The target is the hydrogenase maturation factor HypA from Corynebacterium.

Target sequence: MHELSLLNGVVSKVDEVAQGRSVRAVGLIVGKRSGVLVDALEASWPIAQAGTVCDGASLDIEEVEATVWCPTCDSEQEIDEYFALTCPVCGTPTADLRRGQEFSLAWIDVE

Starting nanobody (VHH), numbered sequentially along the chain: QVQLQESGGGLVQPGGSLRLSCAASGTSFRIFDMGWYRQAPGKERELVASIESIFDTTYAESVEGRFTISRDNVKNTLYLQMNSLKPEDTAMYYCRDYYYDSWGQGTQVTVSS

Here is the predicted structure of the unmutated complex.
Amino acid sequence: MHELSLLNGVVSKVDEVAQGRSVRAVGLIVGKRSGVLVDALEASWPIAQAGTVCDGASLDIEEVEATVWCPTCDSEQEIDEYFALTCPVCGTPTADLRRGQEFSLAWIDVE
Amino acid sequence: QVQLQESGGGLVQPGGSLRLSCAASGTSFRIFDMGWYRQAPGKERELVASIESIFDTTYAESVEGRFTISRDNVKNTLYLQMNSLKPEDTAMYYCRDYYYDSWGQGTQVTVSS
């Protein structure tokens, strides 16, 4: 439901770019802490694409790991998307999430 | 792989206009995010304008209202319309693709009275 609404928005934007050409594939970037479930996007895609410019198009999803900036280590660190924001090396709590919240249309293949 | 070729630079008087073009080749069926950057002598390369998430345009504060980025998705060509040019706009202008992270060779824009 949430993911279907997001995909309906993506299809609308793709229609604008395609300018009457057939769409072969759509590429999305999804952060692991975006609140968007990749499996749900994939399950919803057949419904969202049906009868649209994206009909028959594949959906390619690139997942982006969540990262935080650790001021103690002076570096960017990958973290688990489910738990509290802390540095996995030194344990310093940090709210500085640098990656992992993405949801964007990255590319479109047309004929 | 994508190859980027800029054109349209040149010498122009203050207040004049130029239109830069960037032709993308090597993958004519894929539409992706692109942008324009510039580098003046002795300065770091800076973002001028971009199209991200296919539709979202962003402009550097210094060019907003004077420059317009656009793209022809059929020709796979990125444009930068530059109006009301100022001497401080003098720089080498580069096209960048965000998918393959490729850069063009650049085109020189010189604004002098």

All structures and effects on binding described here come from computational prediction, and none has been measured.

The first step combines F29Y in CDR1 with F55L in CDR2 and is predicted to be tolerated, with essentially no change in binding. Like the phenylalanine before it, Y29 rests against target D109 and forms a backbone hydrogen bond with target V110. L55 keeps the contacts with K13, E16 and V17 on the target helix, suggesting that an aliphatic side chain can serve here. Although binder D56 gains a salt bridge to target K13, there is no net advantage, and the starting design remains the parent sequence.

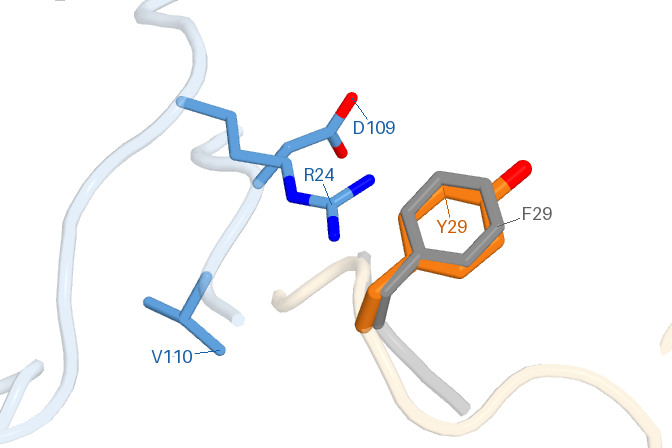
F29Y near target R24, D109 and V110, with the old side chain in gray, the new one in orange and target residues in blue. Here and below, any dashes link polar atoms that lie close in one sampled model; the text goes by what most predictions agree on, which may be fewer bonds.

F29Q with I31K is predicted to impair binding severely. In the parent sequence, I31 lies against target V17 and V110 and forms a backbone hydrogen bond with target I108. A charged lysine plausibly suits these nonpolar neighbors poorly, but the variant cannot be placed reliably, and glutamine may contribute too.

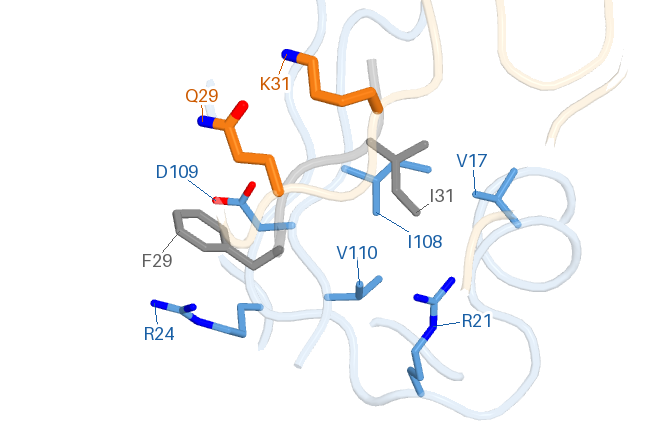
F29Q and I31K overlaid on the parent pose, near target V17, D109 and V110.

R30G and F32Y together bring a large predicted loss. Binder R30 lies against target W107 and forms a salt bridge with target D109, neither of which glycine can reproduce. F32 only grazes target A106 and W107. With no dependable model of the new complex, the effect of its added hydroxyl is unknown.

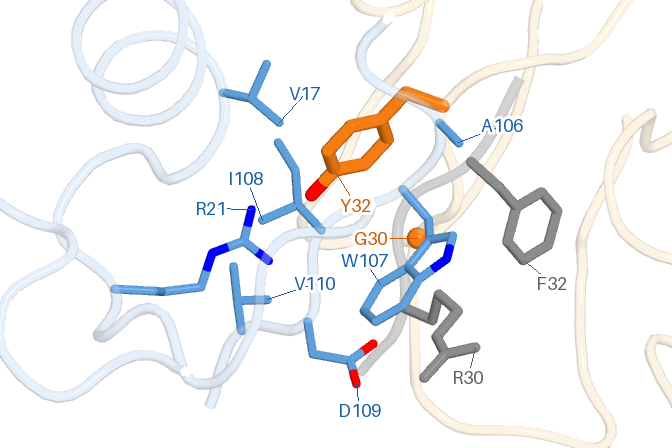
R30G and F32Y overlaid on the parent pose, near target A106, W107 and D109.

With I31L and I54G, the modelled interface deteriorates sharply. Binder I54 normally bridges V17 on the target helix and L105, A106 and I108 on the target strand, so glycine probably leaves a hydrophobic gap. Leucine also changes the branching at position 31, and the uncertain structure does not separate the two effects.

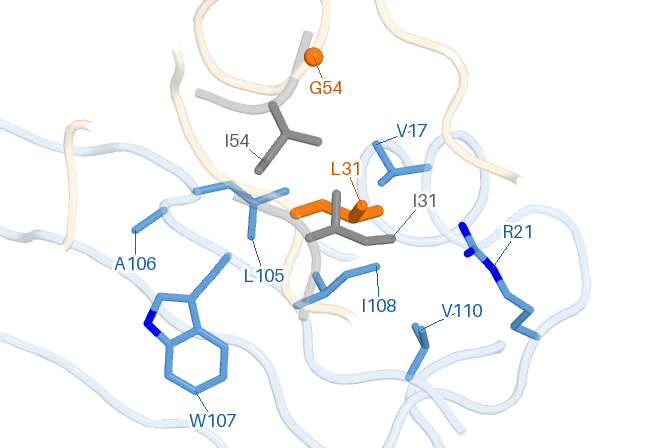
I31L and I54G near target V17, L105, I108 and V110.

Pairing F29Q with I31W is predicted to destabilize the complex greatly, and no reliable binding mode emerges. Tryptophan is hydrophobic but may be too bulky for the space I31 occupies beside target V17 and V110. This step shares F29Q with the lysine variant, so that mutation could also account for both losses.

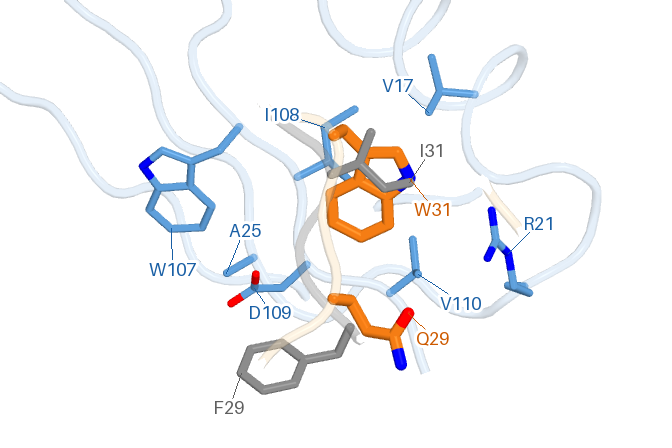
F29Q and I31W overlaid on the parent pose, near target V17, D109 and V110.

R30A with F55H is predicted to be highly damaging. Alanine cannot form the salt bridge to target D109 and offers target W107 little surface, while histidine puts a more polar ring where F55 meets the target helix. Either could matter, as the variant's placement is unresolved.

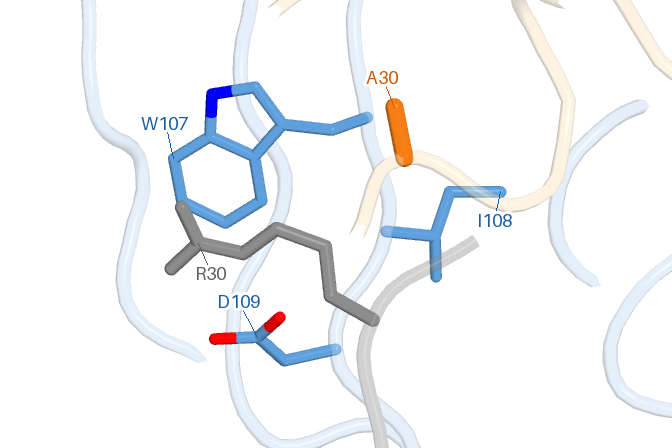
R30A overlaid on the parent pose, near target W107, I108 and D109.

A large predicted loss follows I31D and F55G, with no trustworthy pose. In the parent arrangement, aspartate would bring a charge against target V17 and V110, and glycine would remove the side chain covering target K13, E16 and V17. Both plausibly erode the nonpolar contact around the helix.

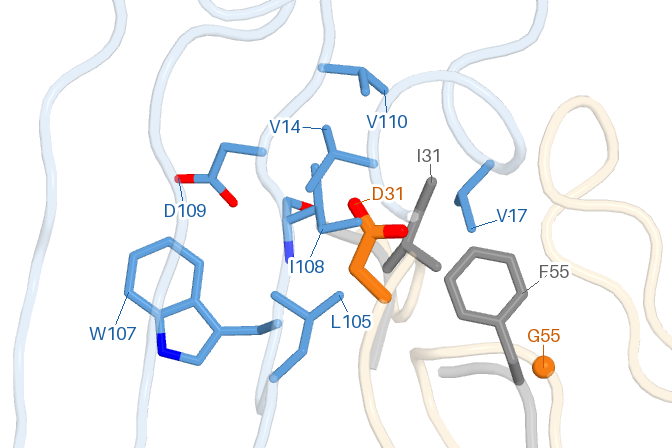
I31D and F55G overlaid on the parent pose, near target V17, I108 and V110.

The combination of F29Y and F32E is predicted to impair binding heavily. Since Y29 was tolerated alongside L55, suspicion falls on the glutamate. F32 has only marginal contact with target A106 and W107, but a charge might be unwelcome there or might disturb CDR1 itself; the model is too uncertain to say.

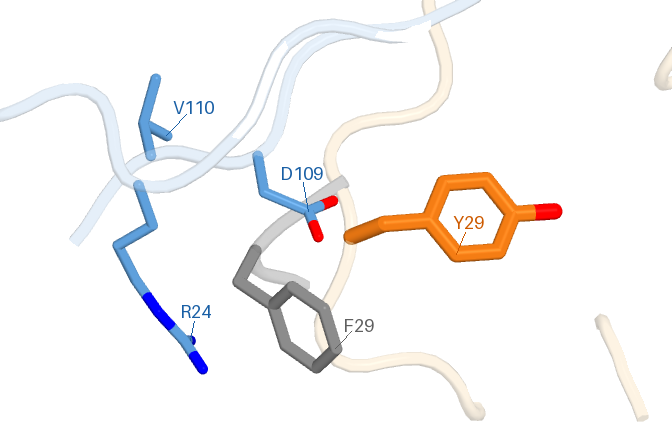
F29Y overlaid on the parent pose, near target R24, D109 and V110.

S53Y with F55L is predicted to impair binding, plainly though less drastically. Binder S53 sits at the fringe of target S104 and L105, whereas Y53 presses against S104. L55 retains target E16 and V17 but no longer reaches K13. Because L55 was tolerated earlier, the likelier cause is the bulky tyrosine, which may nudge CDR2 out of position.

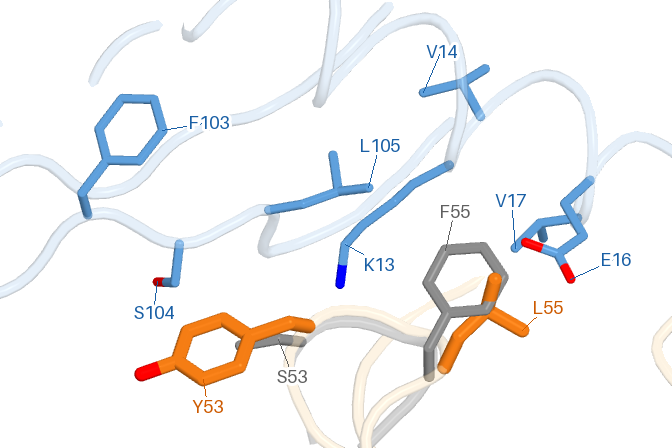
S53Y and F55L near target K13, E16, V17, S104 and L105.

The modelled interface deteriorates greatly under I54G and the CDR3 mutation Y99F, leaving the binder's position undetermined. Phenylalanine keeps the ring that Y99 lays against target W107, whereas glycine again gives up the contact spanning the target's helix and strand. I54G is the more obvious suspect, although it is not isolated.

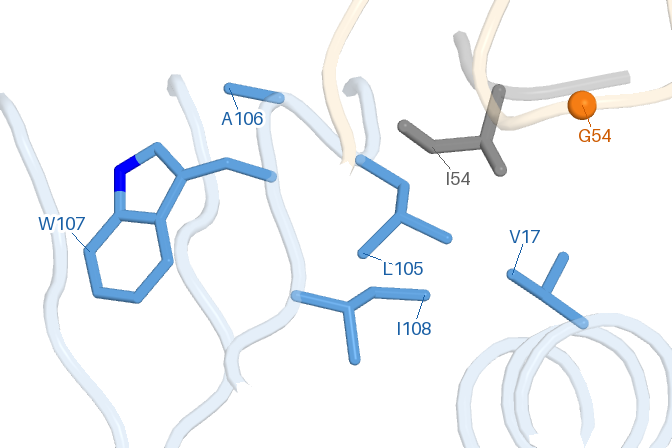
I54G overlaid on the parent pose, near target V17, L105, A106 and I108.

F29Y and D33Q give a large predicted loss and no credible pose. The earlier tolerance of Y29 points toward glutamine, which is longer than aspartate and uncharged. Binder D33 only brushes target L105 and A106, however, so the contacts do not explain the result.

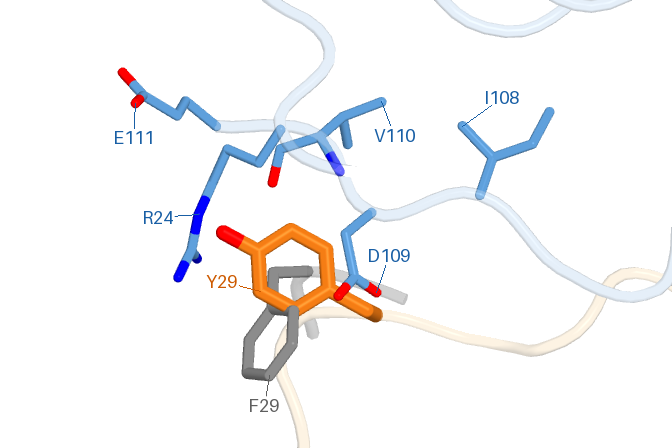
F29Y overlaid on the parent pose, near target R24, D109 and V110.

I31L with Y99F is predicted to destabilize the complex severely. Both mutations are conservative, keeping an aliphatic group for target V17 and V110 and an aromatic ring for target W107. The parent contacts offer no clear reason, and the variant yields no reliable structure to consult.

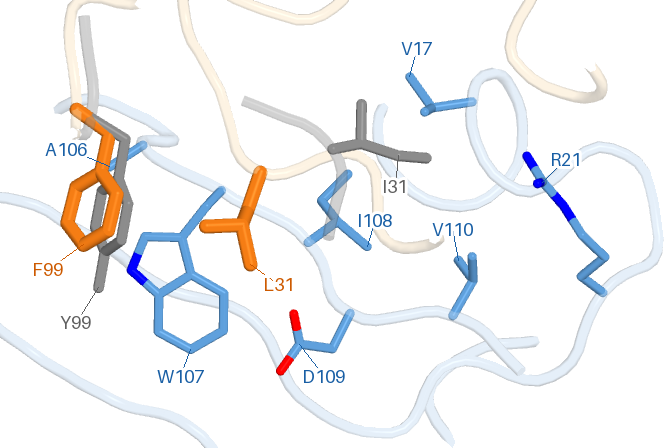
I31L and Y99F overlaid on the parent pose, near target V17, W107 and V110.

Introducing F29D and Y99I is predicted to be very damaging. Aspartate would sit beside target D109, where like charges could repel, and isoleucine removes the aromatic partner of target W107. Both explanations are tentative because the binder finds no well-defined position.

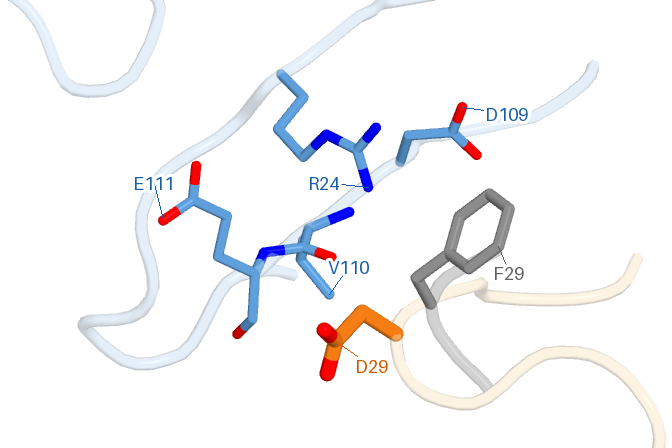
F29D overlaid on the parent pose, near target R24, D109 and V110.

For F29W with I31L, the result is a large predicted loss. These CDR1 positions supply backbone hydrogen bonds to target V110 and I108, respectively. A larger ring and altered branching might unsettle that pairing, though the modelled complex is too doubtful to show it.

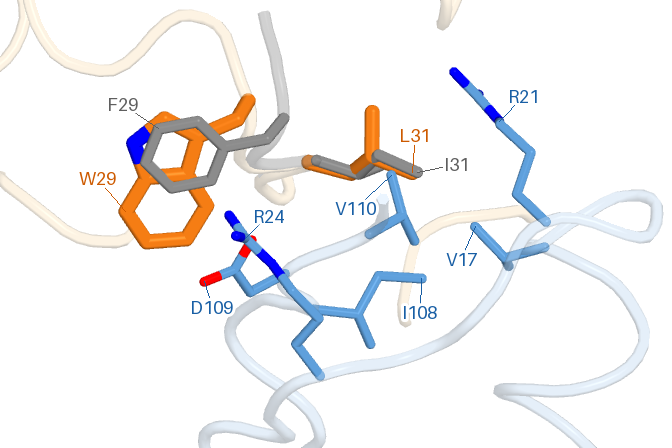
F29W and I31L near target V17, I108, D109 and V110.

I31P and Y99F are predicted to impair binding drastically, with no convincing docking. Proline restricts the backbone and lacks an amide hydrogen, so it could disrupt the pairing of position 31 with target I108. Y99F has now appeared in several losses, but never alone.

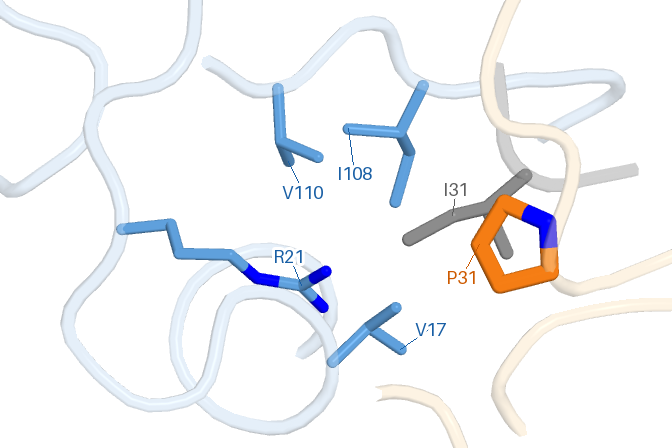
I31P overlaid on the parent pose, near target V17, I108 and V110.

With I31L and S53G, the modelled interface again deteriorates sharply and the pose is unreliable. Serine contributes little contact with target S104 and L105, although glycine could loosen CDR2. The recurrence of I31L suggests that, with the rest of CDR1 as in the parent sequence, leucine may substitute poorly against target V17 and V110.

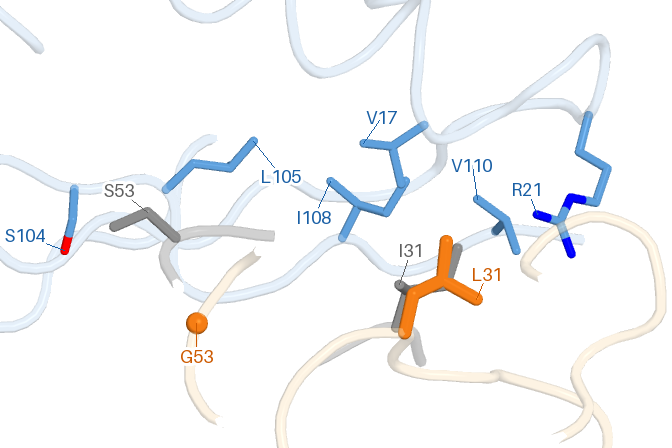
I31L and S53G near target V17, S104, L105 and V110.

R30I with I31L is predicted to improve binding. The pose shifts, and I30 takes over much of the former role of I31, forming the backbone hydrogen bond with target I108 and contacting target I108 and V110. L31 is left only skimming target A106 and W107. The salt bridge from R30 and the backbone bond from F29 to target V110 disappear. In exchange, binder S28 hydrogen-bonds to target D109, F29 reaches target W107, and F32 settles against target V17, with a backbone bond to target A106.

CDR1 thus appears to slide along the target strand by about one residue. This could explain why leucine is now acceptable: an isoleucine still faces target V110, but from position 30. Glycine and alanine at that position offered no comparable surface. Both mutations are carried forward as the new parent sequence.

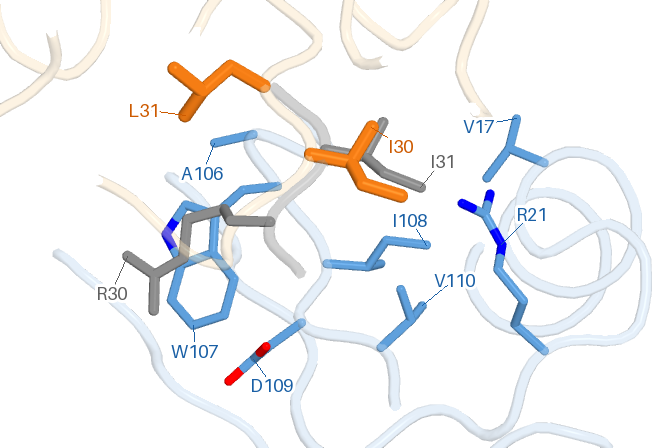
R30I and I31L near target V17, W107, I108, D109 and V110.

On this background, S53R and I54L are predicted to be severely damaging. In the shifted pose, binder S53 contacts target L105 and hydrogen-bonds to its backbone, while R53 lies against target S104 instead. L54 reaches target K13, where I54 had no persistent contact, and I30 gains target V17, but these additions do not compensate. As with tyrosine, a large side chain may fit poorly at position 53. The parent sequence is kept.

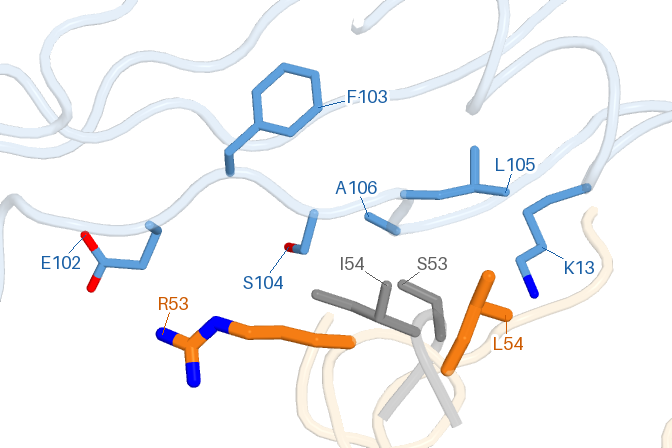
S53R and I54L near target K13, S104 and L105.

F32L together with D33N brings a predicted gain. L32 keeps the contacts with target V17, L105, A106 and W107 and the backbone bond to A106, giving up only target I108. N33 hydrogen-bonds to the backbone of target L105, which D33 scarcely approached, while binder S53 loses its own bond there. Binder I30 also gains target V17, and Y99 gains target A106.

The smaller leucine may let the loop seat more closely, and asparagine can donate a side-chain hydrogen bond where a charged aspartate cannot. Glutamine can too, but it is longer and was tried only on the starting sequence. Neither mutation can be credited separately, and both are retained.

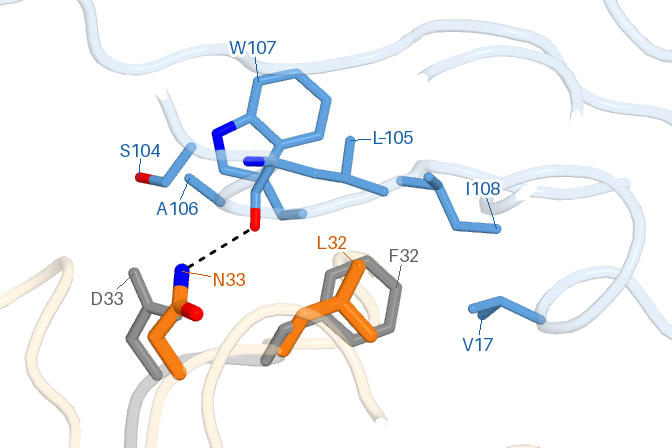
F32L and D33N near target V17, L105, A106 and W107.

The best design overall carries R30I, I31L, F32L and D33N. It is predicted to bind far better than the starting nanobody, with a confidently modelled interface.

Final sequence: QVQLQESGGGLVQPGGSLRLSCAASGTSFILLNMGWYRQAPGKERELVASIESIFDTTYAESVEGRFTISRDNVKNTLYLQMNSLKPEDTAMYYCRDYYYDSWGQGTQVTVSS

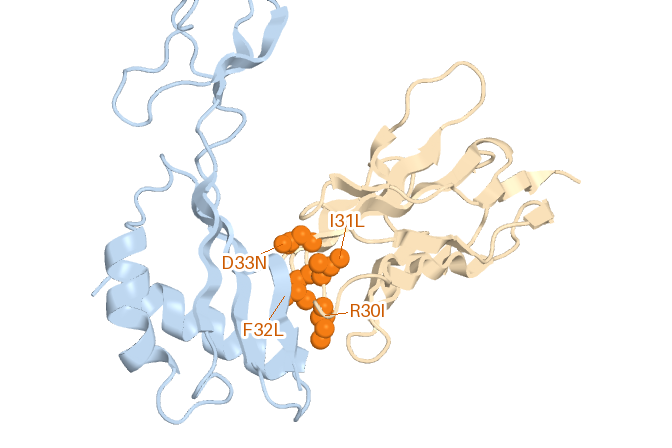
The final complex, with the target in pale blue, the binder in pale orange and side chains that differ from the start as orange spheres.

For this target, the predictions favor a CDR1 that pairs with the backbone of the strand from L105 to V110 while covering V17 on the neighboring helix. Binder positions 30 and 32 carry the center of this interface, with aliphatic side chains against the target's nonpolar surface and backbone bonds to target I108 and A106. Compact polar residues flank them, S28 bonding to target D109 and N33 to the backbone of target L105.

Aromatic binder residues at 29 and 99 meet target W107, and Y99 also contacts target I29 and hydrogen-bonds to target E62 and W107, which argues for keeping its hydroxyl. Hydrophobic side chains at binder positions 54 and 55 cover the helix, and framework N73 touches target V17 and bonds to the backbone of target R21.

The predictions disfavor charges or proline at the CDR1 position facing target V17 and V110, bulky residues at binder position 53, and glycine in place of contacting side chains, although all these inferences rest on paired mutations. The starting salt bridge to target D109 appears dispensable when hydrophobic contact and backbone pairing take its place.